Designing a minibinder against acyl dehydratase

A histidine followed by two glycines sits in a beta strand of our target, an acyl dehydratase from Actinomycetes. Every structure and binding effect described here is computed, not measured.

Target sequence: MPIDADAAKALEFDEFSVDVERGRLKFFAQAIGQTDPVFSDLDAAQAAGHRDIPAPPTFLFSLGLEAAEPFGYLDDLGIDLRFILHGGQEFDYRAPIYAGDTITLRERIVDVYSKRGGGLEFLVKRTEYLRGEELVGTATSTIVVRHPEGAAA

Starting binder, 63 residues: RKMKARFAIPLGGDEDFNEEEDQEVILEDADDDDEEDEEDEKEILRFLRIYAKYMRFLWALRQ

This is the structural model for those sequences.
Amino acid sequence: MPIDADAAKALEFDEFSVDVERGRLKFFAQAIGQTDPVFSDLDAAQAAGHRDIPAPPTFLFSLGLEAAEPFGYLDDLGIDLRFILHGGQEFDYRAPIYAGDTITLRERIVDVYSKRGGGLEFLVKRTEYLRGEELVGTATSTIVVRHPEGAAA
Amino acid sequence: RKMKARFAIPLGGDEDFNEEEDQEVILEDADDDDEEDEEDEKEILRFLRIYAKYMRFLWALRQ
């Protein structure tokens, strides 16, 4: 079954917020192999001119994992999770995020398209990251749904 | 500042996936990439490998 593009674009994602904590940032830096002490040590961050520990750029993606059901929208669209790929990732950084910030996530599906006669379907999700009313960044993820029989229809 | 990367990283449980043909199609979208920093791209890839393992782990729990 091909993805219903109109249904996908009409999906409503619950808005939610995440508190950025120093311990979480330290753990994230360790996990991605970021050794610059600016990202894990408050004194180093402040000596470099930051008001608190800054988040590394890719930290934005980790915030989406705090959703109650991070993969629920795929089930809602009837997508077979066996055959999904992460096909692309974009970030647009507008302002730094720091420990102590509360970041609100707003997510929506912005595009659905296909290639190889429907054998590959592309689902594009965009997340806006807000600190209060300030848009501090966006992320755009492309999920690819593979159809082992070729065309989805 | 913008970062953009294209790849074909399996998130589901299909370990028999043939990536070559599909990877070529997916990577064709990368021809229109915005400006990139090589160091930022490496950071994205490190995180996405961890994320892919996390996704596959969550998939296994749903079975």

Each round alters the working design, the best so far, and is judged against it. Edited residues belong to the binder, and the partners they touch belong to the target.

Q: Round 1 makes Ala5Leu in the binder's strand and Tyr51Met in its second helix. The starting binder has no reliable placement on the target. What is the predicted impact on the bound state?

A: It is essentially unaltered, and neither edit is kept. The placement remains uncertain, leaving no contacts to interpret.

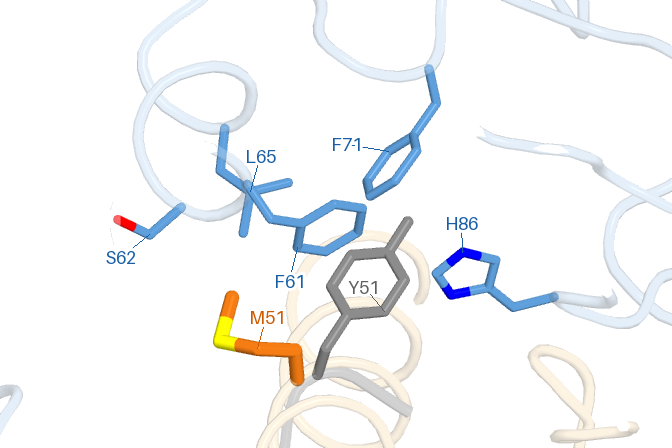
Tyr51Met, with the old side chain gray, the new one orange, and target residues including Phe61, Leu65 and Phe71 blue. The close-ups each come from a single predicted structure, whose polar contacts are dashed; some don't hold up in repeat predictions, and the text doesn't count them.

Q: Round 2, again without established contacts, makes Asp22Val in the first helix and Tyr51Phe. What is the expected outcome?

A: Probably improved binding, and both edits are kept. The binder now settles into place, with Val22 against Leu85 and Leu120, and Phe51 against Phe61 and Leu65. Matching these nonpolar surfaces plausibly helps.

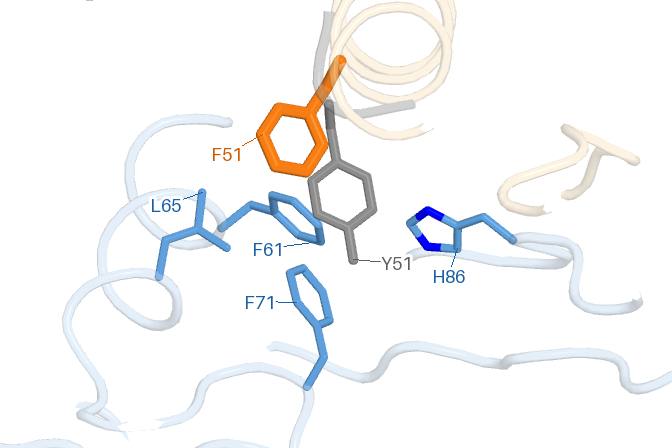
Tyr51Phe beside target Phe61, Leu65, Phe71 and His86.

Q: Round 3 makes Phe51Tyr, restoring the hydroxyl on the ring touching Phe61 and Leu65. Would the modelled binder hold on more firmly?

A: No, about as firmly as before, so Phe51 stays. Tyrosine keeps both partners and adds Phe71. Since either ring serves, the previous gain probably comes from Asp22Val removing a charge beside the target's leucines.

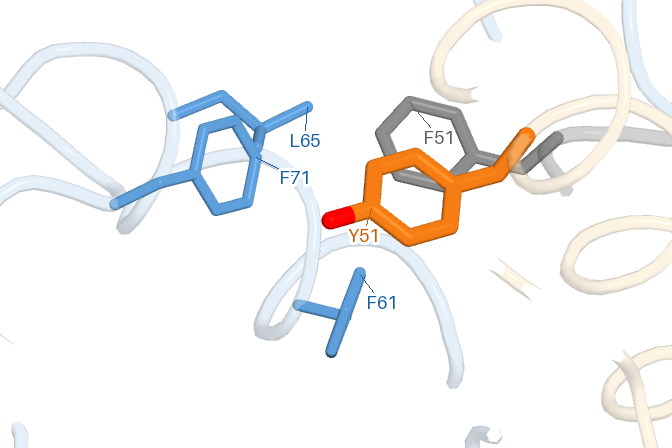
Phe51Tyr beside target Phe61, Leu65 and Phe71.

Q: Round 4 makes Met3Trp, Phe7Asn and Asp29Trp. In the strand, Met3 touches Pro57 and Tyr93, Phe7 lies along His86 to Gln89, and their backbones hydrogen-bond to Phe91 and Gly87 respectively. In the first helix, Asp29 hydrogen-bonds to Tyr113 and forms a salt bridge with Lys115. Is this a stronger or weaker candidate?

A: Far weaker, the prediction suggests, and the edits are dropped. The binder no longer has a reliable placement. Crowding, lost ring packing or the missing charge could each contribute.

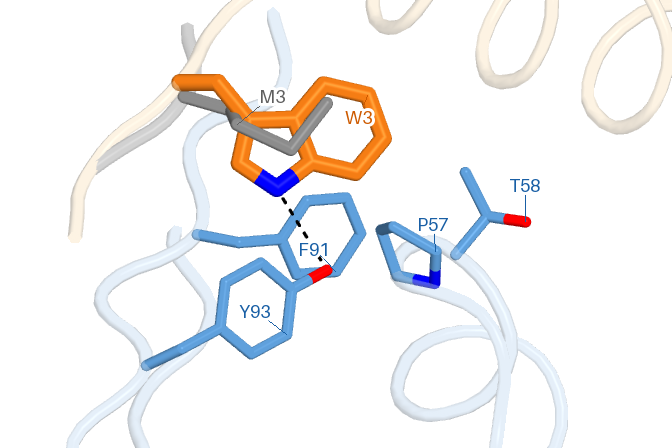
Met3Trp beside target Pro57, Thr58, Phe91 and Tyr93.

Q: Round 5 makes Met55Trp in the second helix, where methionine touches Phe71. Is predicted binding lost?

A: No, it is preserved, and Met55 stays. Tryptophan reaches Ile84 as well as Phe71, and binder Phe47 gains Thr58, but the extra contact brings no clear benefit.

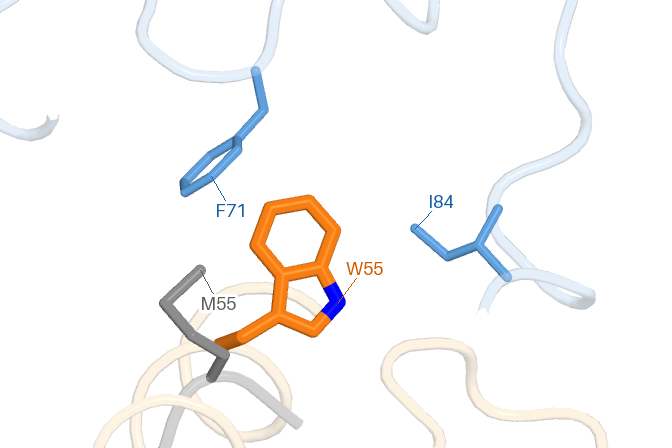
Met55Trp beside target Phe71 and Ile84.

Q: Round 6 makes Gly13Pro in the loop, where glycine grazes Arg82, and Phe47Leu in the second helix, where the ring meets Phe28, Ile32 and Phe61. Is this predicted to be the better binder?

A: Yes, predicted better, and both edits carry forward. Pro13 rests against Arg82, while Leu47 keeps the ring's partners and adds Thr58. Binder Arg1 and Asp14 gain hydrogen bonds to Tyr93 and Arg146, though some packing elsewhere loosens. Proline may stiffen the loop and leucine may fit more easily, but their effects cannot be separated.

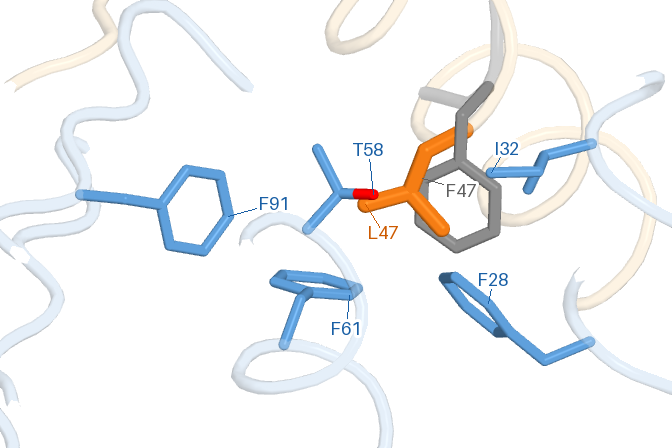
Phe47Leu beside target Phe28, Ile32, Thr58 and Phe61.

Q: Round 7 makes Lys4His in the strand, where lysine lies against Glu90. How does the computed bound state respond?

A: It is about as stable, so Lys4 stays. Histidine also lies against Glu90, suggesting that lysine's charge is not essential here.

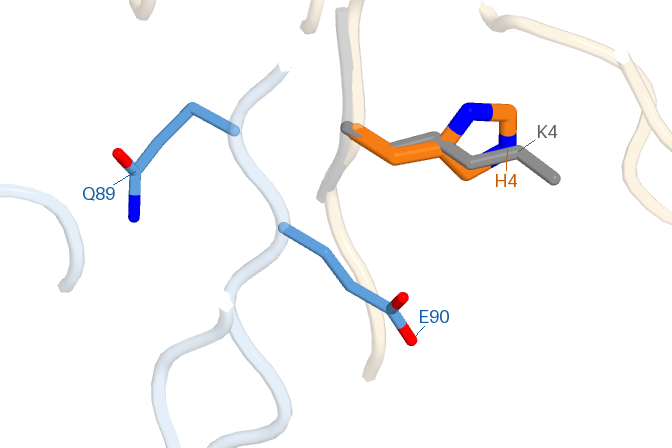
Lys4His beside target Gln89 and Glu90.

Q: Round 8 makes Pro13Gly, Ile26Leu and Trp59Tyr. Pro13 touches Arg82; Ile26, in the first helix, meets Gly87, Phe122 and Val144; and Trp59, in the second, covers Leu81 and Arg82. What outcome is expected?

A: Probably diminished binding, so the working design stands. Gly13 only brushes Leu81 and Arg82, Leu26 retains just Gly87, and Tyr59 finds no lasting partner. Packing thins at all three positions, and any of them may account for the decline.

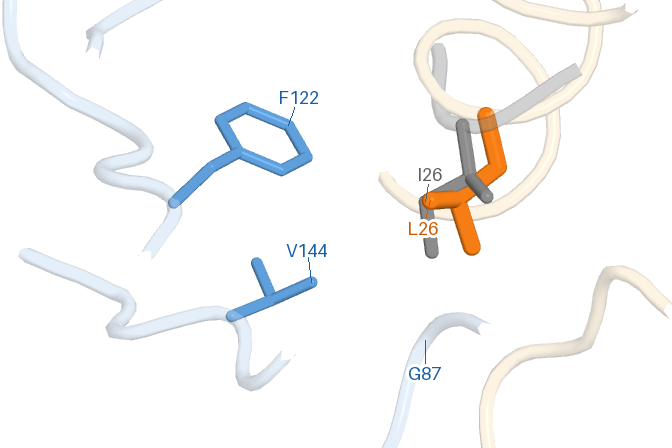
Ile26Leu beside target Gly87, Phe122 and Val144.

Q: Round 9 makes Phe17Arg, Val22Glu and Arg46Glu. Phe17, in the loop, rests on Leu85 and Arg146; Val22 now only skims Leu85 and Leu120; and Arg46, in the second helix, hydrogen-bonds to Ile32's backbone. Would the modelled grip be firmer?

A: No, far less firm, and the edits are discarded. Arg17 and Glu22 make no persistent contact, and Glu46 touches Ile32 without the hydrogen bond. The binder's loop loses backbone hydrogen bonds to Arg82, Ile84 and Arg146, and new contacts elsewhere do not compensate. Placing charges beside nonpolar Leu85 may be part of the cost.

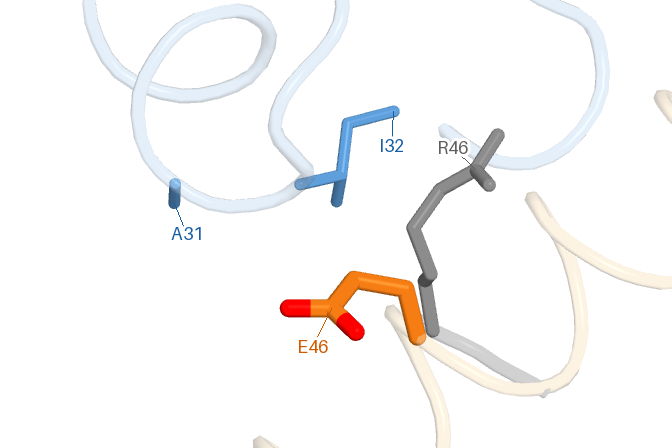
Arg46Glu beside target Ala31 and Ile32.

Q: Round 10 makes Val25Ala in the first helix, where valine contacts Lys115, Arg116, Leu120 and Phe122. Is the candidate stronger or weaker?

A: Stronger, by prediction, and Ala25 joins the working design. It gives up that packing for a backbone hydrogen bond to Lys115, and binder Glu28 gains a salt bridge to the same lysine. The smaller side chain may let the helix settle where these polar contacts can form.

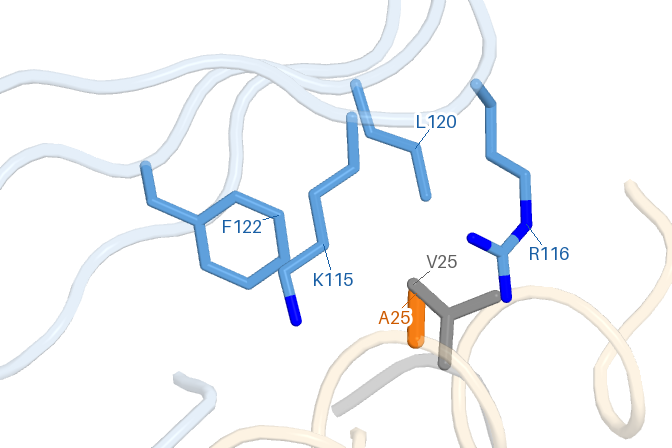
Val25Ala beside target Lys115, Arg116, Leu120 and Phe122.

Q: Round 11 makes Ala5Val, Phe17Glu and Leu47Met. Ala5 pairs with Gln89's backbone, Phe17 touches Leu85 and Arg146, and Leu47 sits among Phe28, Ile32, Thr58 and Phe61. Is binding lost?

A: Yes, predicted binding declines sharply, and none is kept. Val5 and Met47 retain the old contacts, but Glu17 disengages and binder Gly12 loses its backbone bond to Ile84. The strand also loses contacts with Pro57 and Glu90. As in round 9, a charge replacing the ring at binder position 17 is a plausible cause, though neither round isolates it.

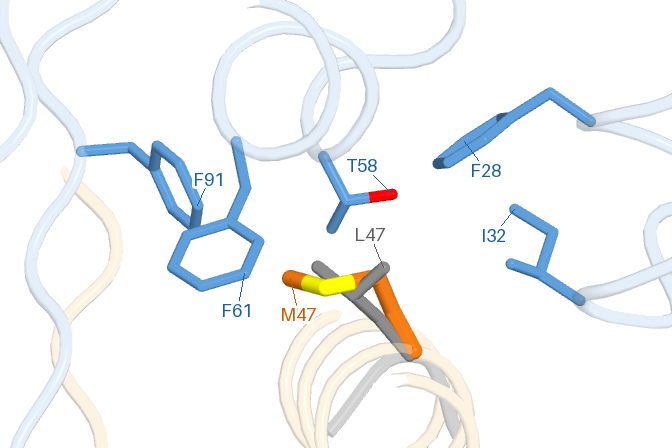
Leu47Met beside target Phe28, Ile32, Thr58 and Phe61.

Q: Round 12 makes Arg6Tyr in the strand, where arginine forms a salt bridge with Glu90. Is this variant predicted to bind better?

A: No, predicted comparable, so Arg6 stays. Tyrosine hydrogen-bonds to Glu90, apparently an even exchange for the salt bridge.

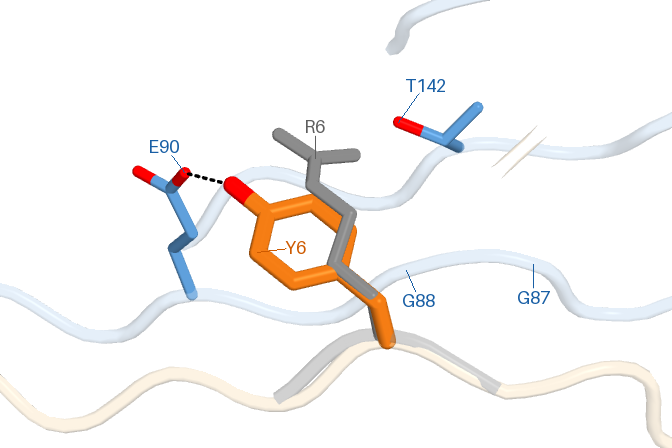
Arg6Tyr beside target Gly87, Gly88, Glu90 and Thr142.

Q: Round 13 makes Phe17Tyr, adding a hydroxyl to the ring against Leu85 and Arg146. How would you characterise the impact on the bound state?

A: Its computed stability hardly changes, and Phe17 remains. Tyrosine keeps both partners, consistent with the ring being what matters.

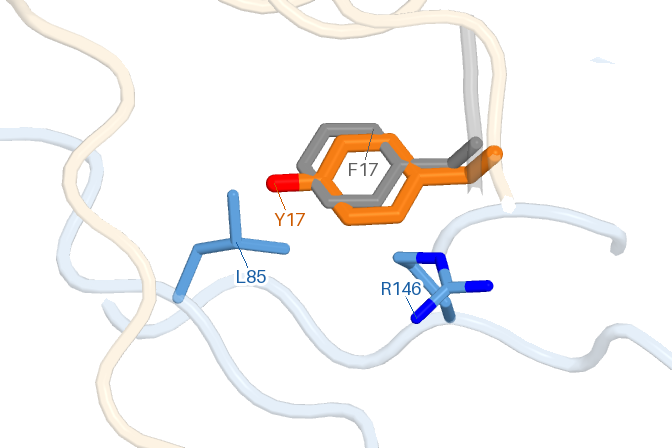
Phe17Tyr beside target Leu85 and Arg146.

Q: Round 14 makes Ala5Leu, Phe7Tyr and Leu58Arg. Ala5 and Phe7 pair with the backbones of Gln89 and Gly87, and Phe7 also lies along His86 to Gln89. Leu58, in the second helix, scarcely reaches Phe71. What is the expected outcome?

A: Probably improved binding, and all three are kept. Both backbone bonds survive, Arg58 leans on Phe71, and binder Glu43 gains Ile32. However, Tyr7 lacks the old ring's packing and binder Ile26 loses Phe122. Arginine's long side chain may suit the aromatic Phe71, but these mixed changes do not clearly explain the gain.

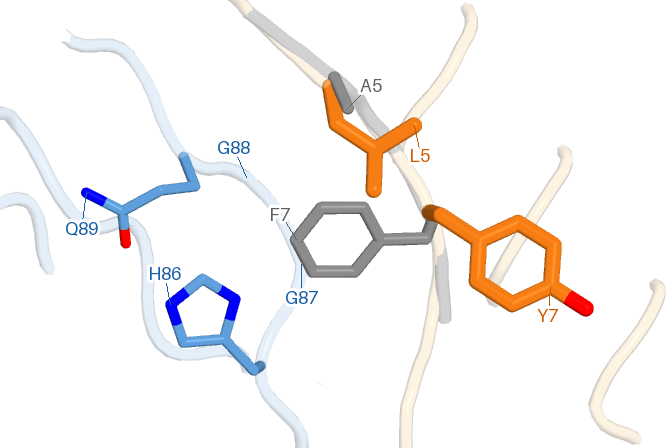
Phe7Tyr and Ala5Leu beside target His86, Gly87, Gly88 and Gln89.

Q: Round 15 combines Arg6Tyr and Phe17Tyr. Arg6 pairs with Glu90, and Phe17 meets Leu85 and Arg146. Would the binder be expected to hold on more firmly?

A: No, about as firmly, and neither is adopted. Tyr6 hydrogen-bonds to Glu90 and touches Gly88, while Tyr17 keeps both partners. The exchanges seem as neutral together as apart.

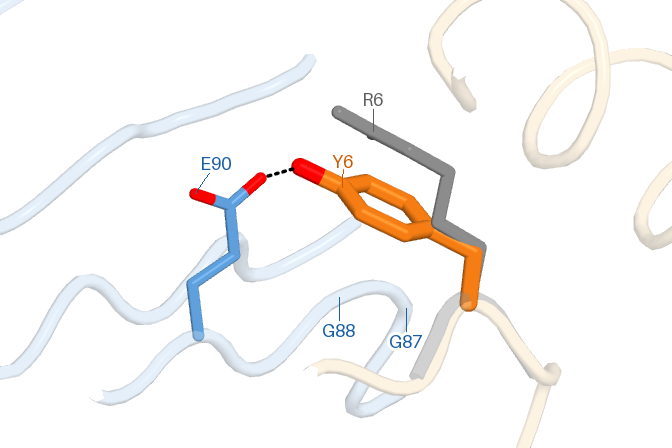
Arg6Tyr beside target Gly87, Gly88 and Glu90.

Q: Round 16 makes Phe17Tyr, at the contact with Leu85 and Arg146, and Arg58Tyr, at the contact with Phe71. Is this a stronger or weaker candidate?

A: Neither; it is predicted to be about equivalent, and the working design stands. Both tyrosines preserve those contacts, and binder Arg62 gains a salt bridge to Asp75 without evident benefit. Binder position 58 apparently does not require a charge.

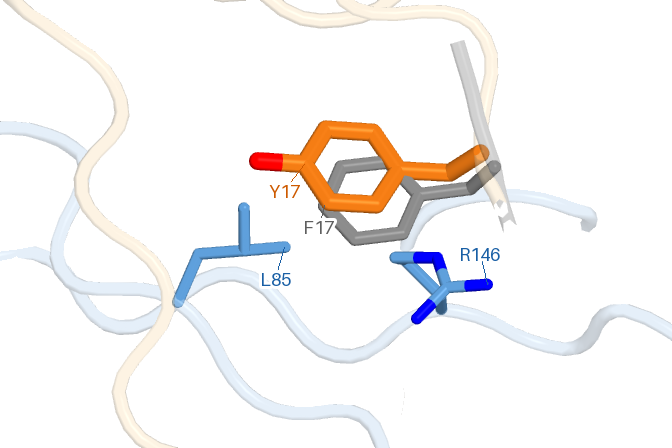
Phe17Tyr beside target Leu85 and Arg146.

The best design comes from round 14 and is predicted to bind far better than the start. It carries Ala5Leu, Phe7Tyr, Gly13Pro, Asp22Val, Val25Ala, Phe47Leu, Tyr51Phe and Leu58Arg.

Final sequence: RKMKLRYAIPLGPDEDFNEEEVQEAILEDADDDDEEDEEDEKEILRLLRIFAKYMRFRWALRQ

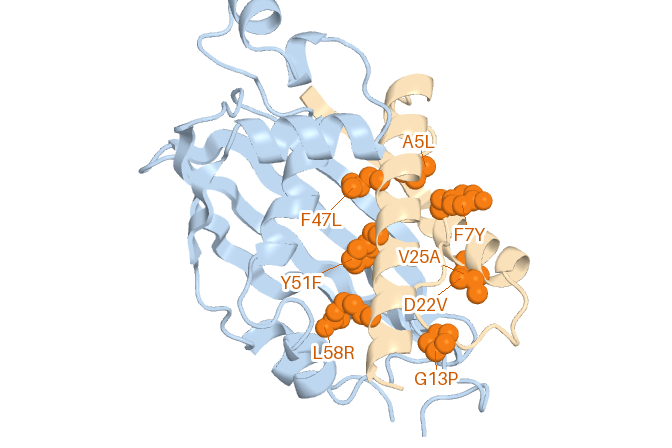
The final complex, with the target pale blue, the binder pale orange, and side chains that differ from the start as orange spheres.

The predictions favor a binder whose strand and following loop pair, backbone to backbone, along target Arg82 to Tyr93. Binder positions 4 and 6 tolerate other side chains that still meet Glu90. Around target Leu85 and Leu120, the preference is for an aromatic ring at binder position 17 and a nonpolar residue such as valine at 22. The favored first helix has a small residue at 25, isoleucine at 26, and acidic residues at 28 and 29 facing Lys115. The second offers leucine at 47 to Phe28 and Phe61, an aromatic ring at 51 to Phe61 and Phe71, and tryptophan at 59 to Leu81 and Arg82.

The predictions argue against charges at binder positions 17 and 22, against thinning the packing at 13, 26 and 59, and against combining tryptophans at 3 and 29 with asparagine at 7. These warnings rest mostly on grouped edits, so they apply more surely to the combinations than to any one residue.